# Effects of sequence edits on a nanobody against a response regulator receiver domain

Target, a response regulator receiver domain-containing protein from Salinimicrobium: MKTNRELEILIVEDDLIISRLHKFSLKGALKNDIKIVGNGREALSYLDEVAEEKQKILVLLDLNMPVMNGWDFLEACHTRPYANQLVVMVVTSSLFRHDNKRALDYPRVMGFYSKPLRKEHIPQILEHPEVAPLIS
Starting nanobody (VHH): EVKLVESGGGLVQPGGSLRLSCAASGSILIFFRVGWYRQTPGKQRDLVADILIRGRETYGDSVKGRFTISRDNTKNTVYLQMNSLKPEDTAVYYCYGLVRNGKMYWGQGTQVTVSS

Predicted starting complex, target first:
Amino acid sequence: MKTNRELEILIVEDDLIISRLHKFSLKGALKNDIKIVGNGREALSYLDEVAEEKQKILVLLDLNMPVMNGWDFLEACHTRPYANQLVVMVVTSSLFRHDNKRALDYPRVMGFYSKPLRKEHIPQILEHPEVAPLIS
Amino acid sequence: EVKLVESGGGLVQPGGSLRLSCAASGSILIFFRVGWYRQTPGKQRDLVADILIRGRETYGDSVKGRFTISRDNTKNTVYLQMNSLKPEDTAVYYCYGLVRNGKMYWGQGTQVTVSS
Repeated sequence: MKTNRELEILIVEDDLIISRLHKFSLKGALKNDIKIVGNGREALSYLDEVAEEKQKILVLLDLNMPVMNGWDFLEACHTRPYANQLVVMVVTSSLFRHDNKRALDYPRVMGFYSKPLRKEHIPQILEHPEVAPLIS
Repeated sequence: EVKLVESGGGLVQPGGSLRLSCAASGSILIFFRVGWYRQTPGKQRDLVADILIRGRETYGDSVKGRFTISRDNTKNTVYLQMNSLKPEDTAVYYCYGLVRNGKMYWGQGTQVTVSS
């Protein structure tokens, strides 16, 4: 069944409590599989391996992470063949106003949210036109 | 409550041009992204072009070099200049805006048909 796995969902977050909370919140609204990685390098390695098999990839991205932070991830994915498959929602604890404007100036960043995600944010994320048709 | 209204669609021959307009009932500066998606029958909506909050323009691969997006903040209007139109550009074109709280606003769509 080719269409069951058309959407990849990737949580990029080093805080295990937050990443598990977000996975649980998403699983309440969809049946798609959800992958969690702890930094940008793991995220890129994973996407490099699986993106060819997927139509779209929804990425919940924290900006502040060890090894490879969210900013470094955003810059690196720009040069990947799968860049236009990404729908990135930044989910971060940053209160710095310039981070909001900076993140939203990346072409594939489609939202900016404070972590943890609130329940009203889940429908907004899942209603994105490049995501909604692929939810199972 | 901001409303988006598209205009300028129609029938055009291959190689022709059209200019779409999207008028907002309020300030378009509330949107950190504003622009156009299109949808062909039986397919999902695809990003055509948009303008980000700091003015960066983005284009879908199939329209780069042929389409130009622009905005007039005093008229709260977004324009899509479509040149060198091809039959595969036939679609319903939807104006959209995305505000920082994640809410998306959509127009009702305007048909563009490219046919010989």

The site on the target combines helix residues (Asn84, Asn100, Lys101, Leu104, Asp105, Pro133), the strand residues Lys56, Gly111 and Phe112, and a loop running from Tyr106 to Met110, with a second loop at His128, Pro129 and Glu130. In the starting model, the nanobody's CDR1 residues Phe32 and Arg33 met Leu104, Pro107 and Met110 of the target. CDR2 lay over Asp105 and Pro107, CDR3 reached Asn100, Met110 and His128, and framework residues covered Pro129, Glu130 and Pro133. Residues are numbered sequentially along each chain.

The structures and the binding outcomes below were all computed by structure prediction; none was measured. Each variant was built from the baseline, meaning the best design so far, and replaced it only when predicted to bind better.

## 1. Phe32Tyr, Leu52Phe and Arg56Ile

This variant changed one CDR1 and two CDR2 residues. In the baseline, Phe32 lay against target Leu104 and Met110, Leu52 against Asp105, and Arg56 against Pro107. Together the edits were expected to hurt binding badly, and the baseline stayed. The model gave no trustworthy placement, so the new contacts cannot be read. One possible reason is that the added aromatic bulk at position 52 fitted poorly, but the edits were not separated.

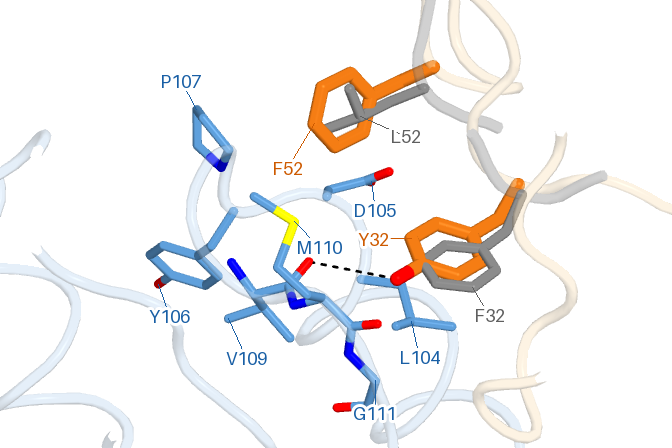
Close-up of Phe32Tyr and Leu52Phe, with the old side chains in gray, the new ones in orange and target residues, including Leu104, Asp105 and Met110, in blue. Here and below, any dashes link polar atoms that lie close in one sampled model; only those that persist from model to model count as bonds in the text.

## 2. Ile53Leu

The single edit fell in CDR2, where Ile53 had no lasting contact with the target. It was computed to be neutral, leaving binding about the same, and the baseline was kept. Leu53 made no lasting contact either. The likely reason is that one aliphatic side chain replaced another of equal size at a spot that carried little of the interface.

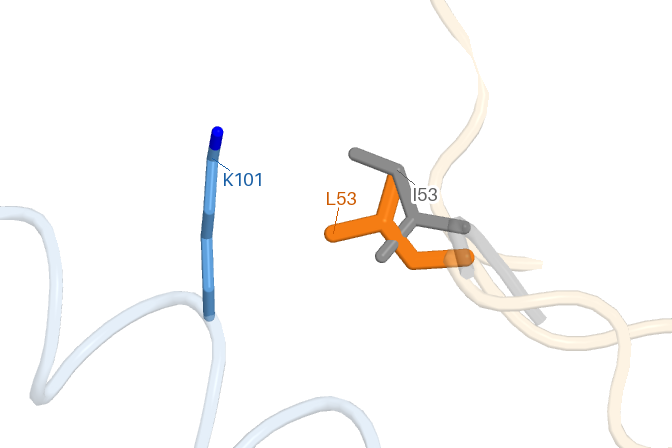
Close-up of Ile53Leu, with target Lys101.

## 3. Arg33Gln, Leu98Glu and Lys103Phe

Arg33 in CDR1 hydrogen-bonded to the backbone of target Pro107 and also rested on Pro107 and Met110. In CDR3, Leu98 covered Met110, while Lys103 only grazed Gln124. The combination was computed to be strongly unfavorable, so the baseline did not change. No reliable pose emerged from which to read contacts. A probable contributor is Leu98Glu, which would put a charged group beside the nonpolar side chain of Met110.

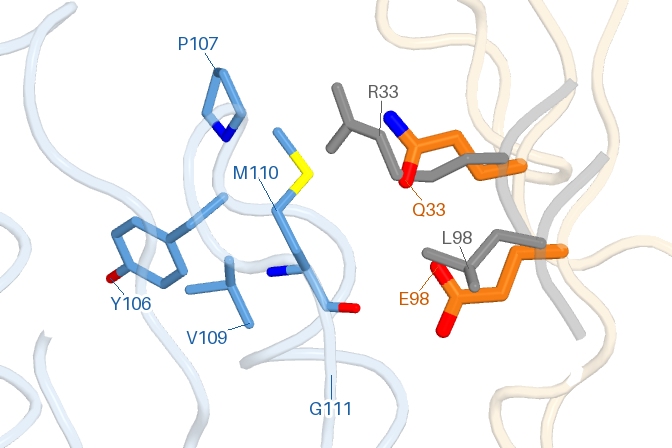
Close-up of Arg33Gln and Leu98Glu, with the variant laid onto the earlier design's pose, near target Pro107 and Met110.

## 4. Arg33Ile and Gly102Gln

Here Arg33, with its hydrogen bond to the backbone of target Pro107, was edited alongside Gly102 of CDR3, which made slight contact with Tyr113 and Gln124. This pair was expected to hurt, by a large margin, and was not carried forward. Again the predicted complex was too uncertain to describe. Isoleucine has neither the charge nor the hydrogen-bonding ability of arginine, which may explain part of the loss; the share due to Gly102Gln is unknown.

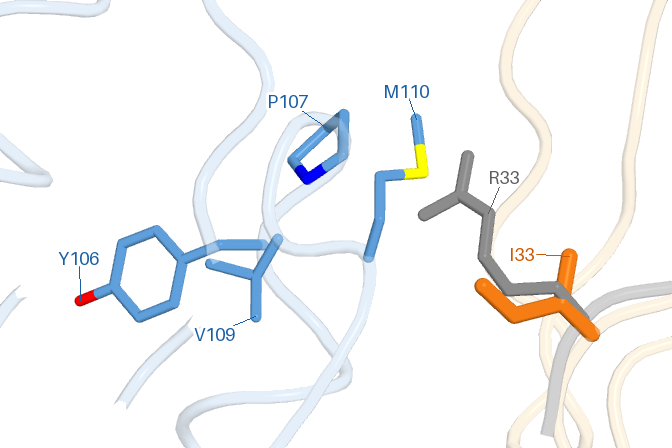
Close-up of Arg33Ile, with the variant laid onto the earlier design's pose, near target Tyr106, Pro107 and Met110.

## 5. Phe32Glu, Arg33Asn and Asn101Ile

Two neighboring CDR1 residues changed together: Phe32, which touched target Leu104 and Met110, and Arg33, which held the backbone of Pro107. The third edit replaced Asn101 of CDR3, a residue that brushed Tyr113 and Gln124. Binding was predicted to be far worse, and the baseline stood. With no dependable pose, only the chemistry is left to consider: Phe32Glu would set a negative charge against nonpolar Leu104 and Met110, a likely but unproven cause.

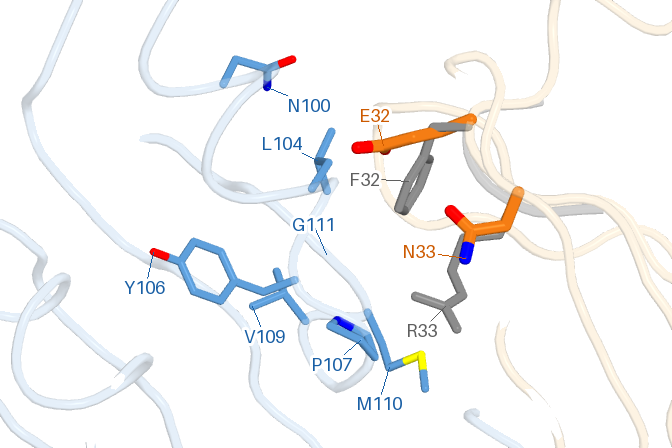
Close-up of Arg33Asn and Phe32Glu, with the variant laid onto the earlier design's pose, near target Leu104, Pro107 and Met110.

## 6. Arg54Ser

Arg54 of CDR2 lay against target Asp105, and this variant changed nothing else. The edit was computed to be favorable, and Ser54 entered the baseline. The shorter side chain formed a hydrogen bond to Asp105. As the only edit, it can take the credit: a small polar group probably suits this acidic residue better than a long arginine did, even though arginine carries the opposite charge.

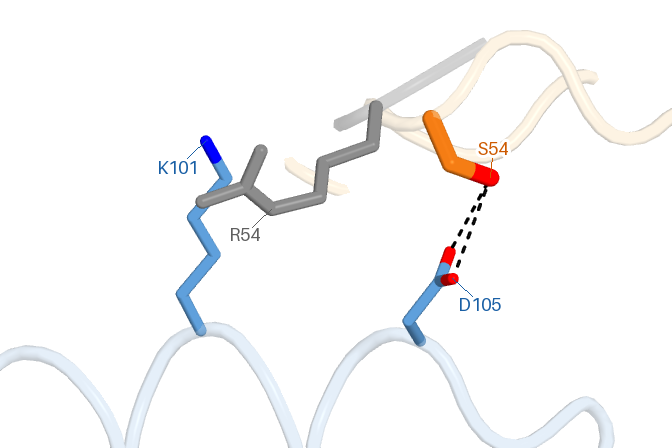
Close-up of Arg54Ser, with target Lys101 and Asp105.

## 7. Phe32Met, Arg56Phe and Arg100Tyr

In the new baseline, Phe32 and CDR3 residue Arg100 both rested on target Leu104. Arg56 hydrogen-bonded to the backbone of Asp105 and touched Pro107. Changing all three was expected to hurt, and the baseline remained. Met32 reached Lys101 as well as Leu104, and Leu52 gained Tyr106, but Phe56 kept only Pro107 and Tyr100 barely met Asn100 and Leu104. Losing the hydrogen bond at position 56, which phenylalanine's side chain cannot make, is a plausible reason.

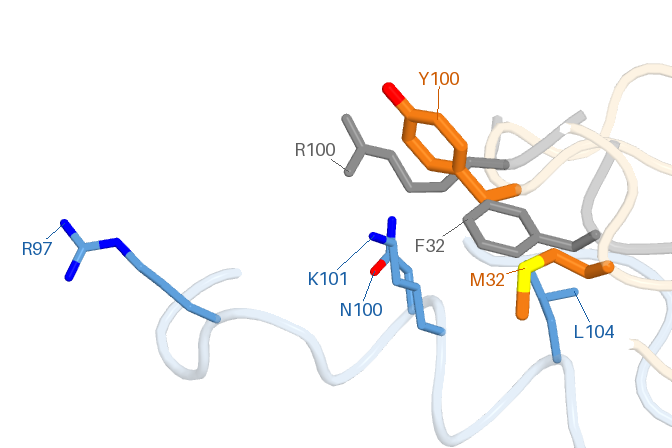
Close-up of Arg100Tyr and Phe32Met, with target Asn100, Lys101 and Leu104.

## 8. Thr58Ala, Arg100Ile and Gly102Pro

Thr58 of CDR2 touched target Pro107, Arg100 rested on Leu104, and Gly102 made faint contact with Tyr113 and Gln124. The three edits together were computed to be favorable and were all carried forward. Ala58 and Ile100 touched the target more lightly than their predecessors, whereas Pro102 settled against Tyr113. That added nonpolar contact may have helped, but the contacts do not fully explain the gain, and no single edit can be credited.

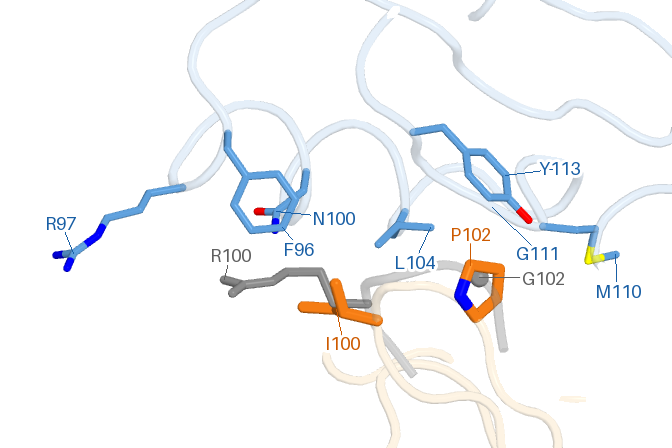
Close-up of Arg100Ile and Gly102Pro, with target residues including Asn100, Leu104 and Tyr113.

## 9. Phe31Leu, Ile100Tyr and Pro102Gly

Phe31 in CDR1 had no lasting target contact. Ile100 skimmed Asn100 and Leu104, and Pro102 lay on Tyr113. Altering them together was expected to hurt, so the baseline was retained. Tyr100 did gain Leu104, Arg56 formed a salt bridge with Asp105, and Ala58 met Pro107. Gly102, however, only grazed Tyr113 and Gln124. The lost proline contact may have mattered, since glycine has no side chain to replace it.

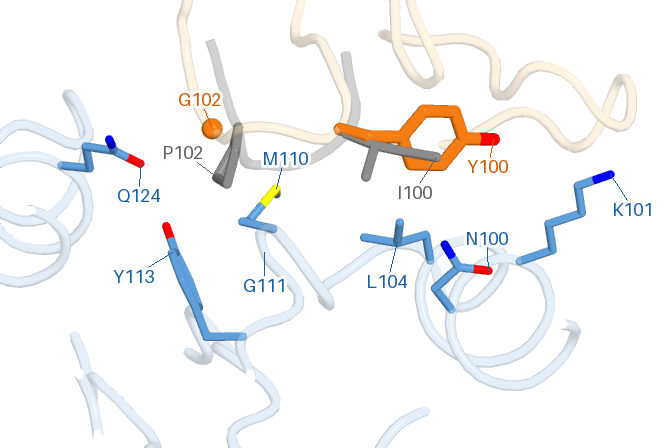
Close-up of Pro102Gly and Ile100Tyr, with target residues including Asn100, Leu104 and Tyr113.

## 10. Phe32Ser and Val99Ala

Phe32 still rested on target Leu104, while Val99 of CDR3 had no steady contact. The pair was computed to be favorable, and Ser32 and Ala99 joined the baseline. Ser32 kept touching Leu104 and Ala99 stayed out of contact. Elsewhere, Arg33 gained a hydrogen bond to the backbone of Leu104, and Ala58 packed against Pro107. A smaller residue 32 perhaps gave its neighbor more room, though the two edits were not tested apart.

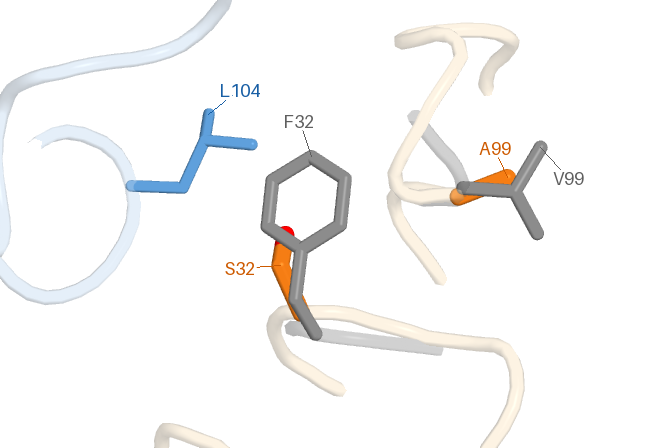
Close-up of Phe32Ser and Val99Ala, with target Leu104.

## 11. Ile53Leu, Pro102Gly and Met104Leu

Ile53 now just reached target Asp105, Pro102 covered Gly111 and Tyr113, and Met104 of CDR3 sat on Pro129. The trio was expected to hurt, and the baseline held. Leu53 lost its slight contact, Gly102 fell back to grazing Tyr113 and Gln124, and Leu104 of the nanobody shifted to Glu127. Arg33 also lost its bond to the backbone of the target's Leu104, and Tyr59 its backbone hydrogen bond to Asn84. The smaller nonpolar surface at position 102 is one likely factor among several.

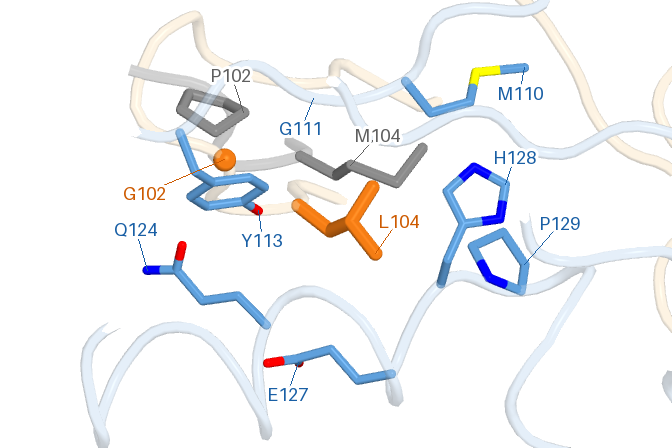
Close-up of Pro102Gly and Met104Leu, with target residues including Gly111, Tyr113, Glu127 and Pro129.

## 12. Arg33Ile, Leu52Tyr and Arg56Phe

By this stage Arg33 hydrogen-bonded to the backbone of target Leu104, Tyr106, Pro107 and Val109. Leu52 lay on Asp105, Tyr106 and Pro107, and Arg56 bonded to the backbone of Asp105. The variant was computed to be strongly unfavorable, and the baseline was unchanged. Its pose could not be trusted. Both arginines gave way to side chains that cannot hydrogen-bond, which probably cost a good deal, although Leu52Tyr may have added to the damage.

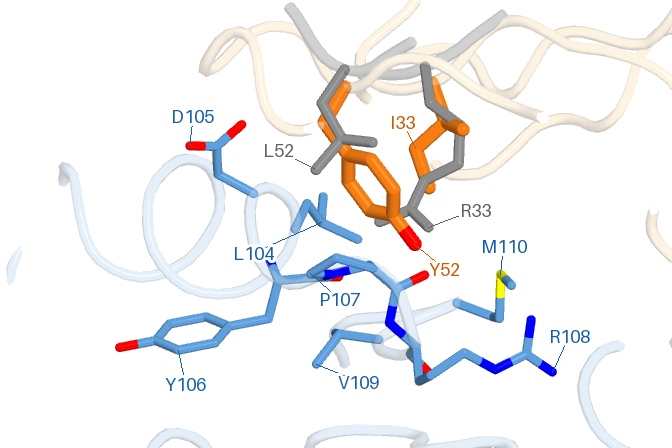
Close-up of Arg33Ile and Leu52Tyr, with the variant laid onto the earlier design's pose, near target Leu104, Asp105, Tyr106 and Pro107.

## 13. Ser32Met, Arg33Lys and Arg56His

Ser32 touched target Leu104, Arg33 held the same four backbone positions, and Arg56 bonded to the backbone of Asp105 beside Pro107. As a set, the edits were expected to help, and all three entered the baseline. Met32 covered Lys101 and Leu104. Lys33 kept hydrogen bonds to the backbone of Leu104, Tyr106 and Val109, while His56 merely skimmed Pro107. Ile100 gained Asn100, Pro102 moved from Tyr113 to Leu104, and nanobody Met104 gained Met110. Lysine's retained positive charge may be why position 33 tolerated change here.

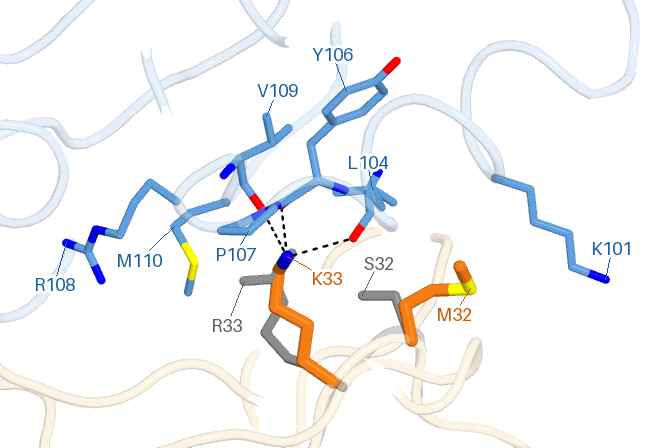
Close-up of Arg33Lys and Ser32Met, with target residues including Lys101, Leu104, Tyr106 and Val109.

## 14. Met32Phe, Ser54Ile and Tyr59Phe

Met32 rested on target Lys101 and Leu104. Ser54 hydrogen-bonded to Asp105 through both backbone and side chain, and Tyr59 of CDR2 made a backbone hydrogen bond to Asn84. Binding was predicted to be far worse, so the baseline stayed. Phe32 kept only Leu104, Ile54 hardly met Asp105, and Phe59 lost Asn84. Leu52 also let go of Tyr106 and Pro107. Ile54 offers an acidic residue no polar side chain, a likely part of the loss.

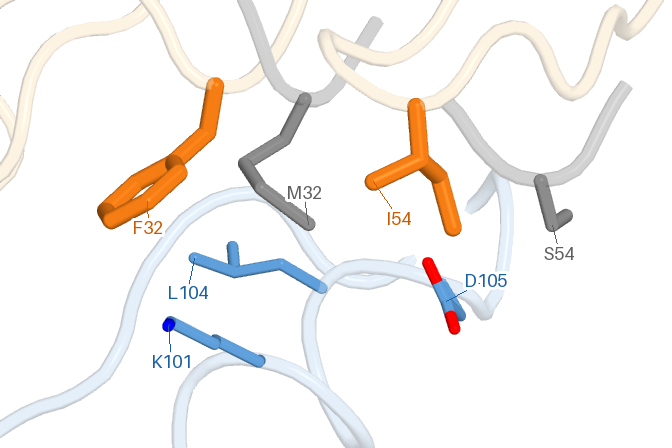
Close-up of Met32Phe and Ser54Ile, with target Lys101, Leu104 and Asp105.

## 15. Pro102Trp

Pro102, lying on target Leu104 and Gly111, was the only residue edited. The change was computed to be strongly unfavorable, and proline was kept. Trp102 actually touched more of the target, from Ala103 and Leu104 to Phe112, and hydrogen-bonded to Asn100. Meanwhile Met32 lost Lys101, Lys33 lost Met110 and Leu52 lost Tyr106. The large ring system probably displaced these neighbors.

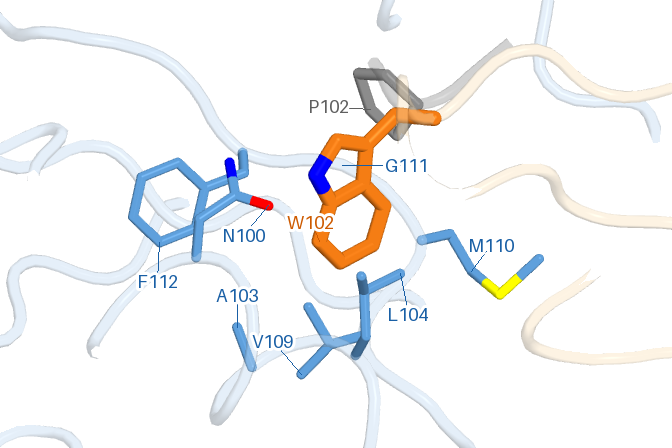
Close-up of Pro102Trp, with target residues including Asn100, Leu104, Met110 and Phe112.

## 16. Pro102Phe

The same proline, with the same contacts on target Leu104 and Gly111, was edited alone to a smaller aromatic residue. This too was expected to hurt greatly, and the baseline did not move. Phe102 added Met110 and Phe112, yet Leu52 lost Tyr106 and Pro107, and Ser54 lost its backbone hydrogen bond to Asp105. Aromatic bulk again seems the likeliest reason.

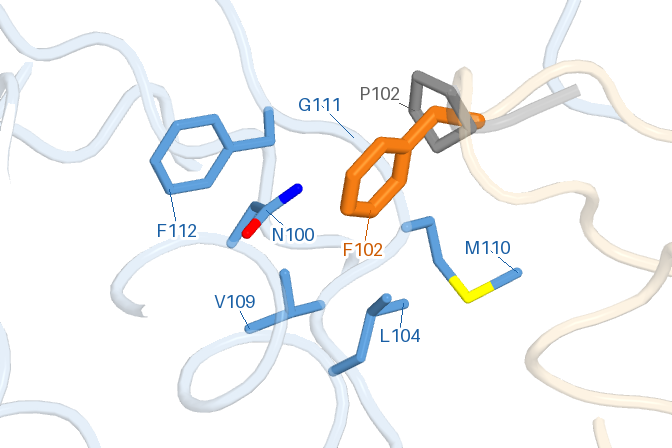
Close-up of Pro102Phe, with target residues including Leu104, Met110, Gly111 and Phe112.

## 17. Met32Asn, Ser54Gly and His56Ile

Met32 covered target Lys101 and Leu104, Ser54 made its two kinds of hydrogen bond to Asp105, and His56 lightly touched Pro107. Together the edits were computed to be unfavorable, and none was adopted. Asn32 kept Leu104 alone, Gly54 scarcely met Asp105, and Ile56 grazed Asp105 and Pro107. Pro102 also lost Leu104. Glycine's lack of a hydrogen-bonding side chain may account for part of the decline.

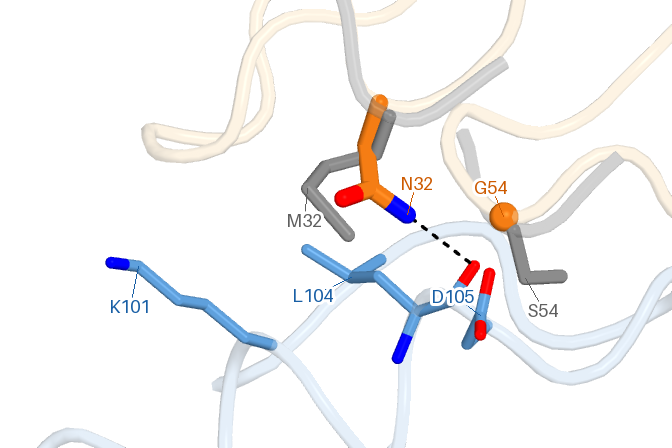
Close-up of Met32Asn, Ser54Gly and His56Ile's companion edits at positions 32 and 54, with target Lys101, Leu104 and Asp105.

## Final design and what the target wants

Variant 13 was the overall best, and was predicted to bind far better than the starting design, with a confidently modelled interface.

Final design: EVKLVESGGGLVQPGGSLRLSCAASGSILIFMKVGWYRQTPGKQRDLVADILISGHEAYGDSVKGRFTISRDNTKNTVYLQMNSLKPEDTAVYYCYGLAINPKMYWGQGTQVTVSS

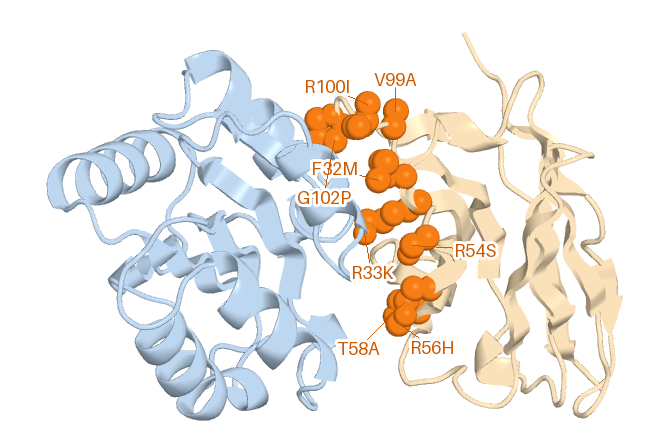
The whole final complex, with the target in pale blue, the nanobody in pale orange and the side chains that differ from the start shown as orange spheres.

The predictions favor a long, basic residue at position 33, where it can hydrogen-bond to the backbone of target Leu104, Tyr106 and Val109. Arginine and lysine both served, while glutamine, asparagine and isoleucine appeared only in variants that fared far worse, always with other edits. Position 54 favors a small polar residue facing Asp105. Serine beat arginine on its own; isoleucine and glycine lost in company.

Position 102 favors proline's compact nonpolar surface near Leu104 and Gly111. Tryptophan and phenylalanine each failed alone, so more contact was not better there; glycine did poorly in mixed variants. Leucine at 52 and at 98 is best kept, since the aromatic replacements at 52 and the acidic one at 98 came only with large losses, though never alone.

Position 32 depends on its surroundings. Methionine lost in one combination and won in another, and serine also won, so its preference near Leu104 remains unsettled. At 56, histidine was accepted while isoleucine and phenylalanine were not, again only in combinations. At 100, isoleucine is favored over tyrosine with the same doubt. Position 53 matters little between isoleucine and leucine.

The framework contacts, including Tyr37 with Glu130, Asp46 with Lys56 and Trp106 with Pro129, were never edited; keeping them is prudent rather than proven. Above all, the predictions advise against bulky aromatics at 102 and against giving up the basic residue at 33.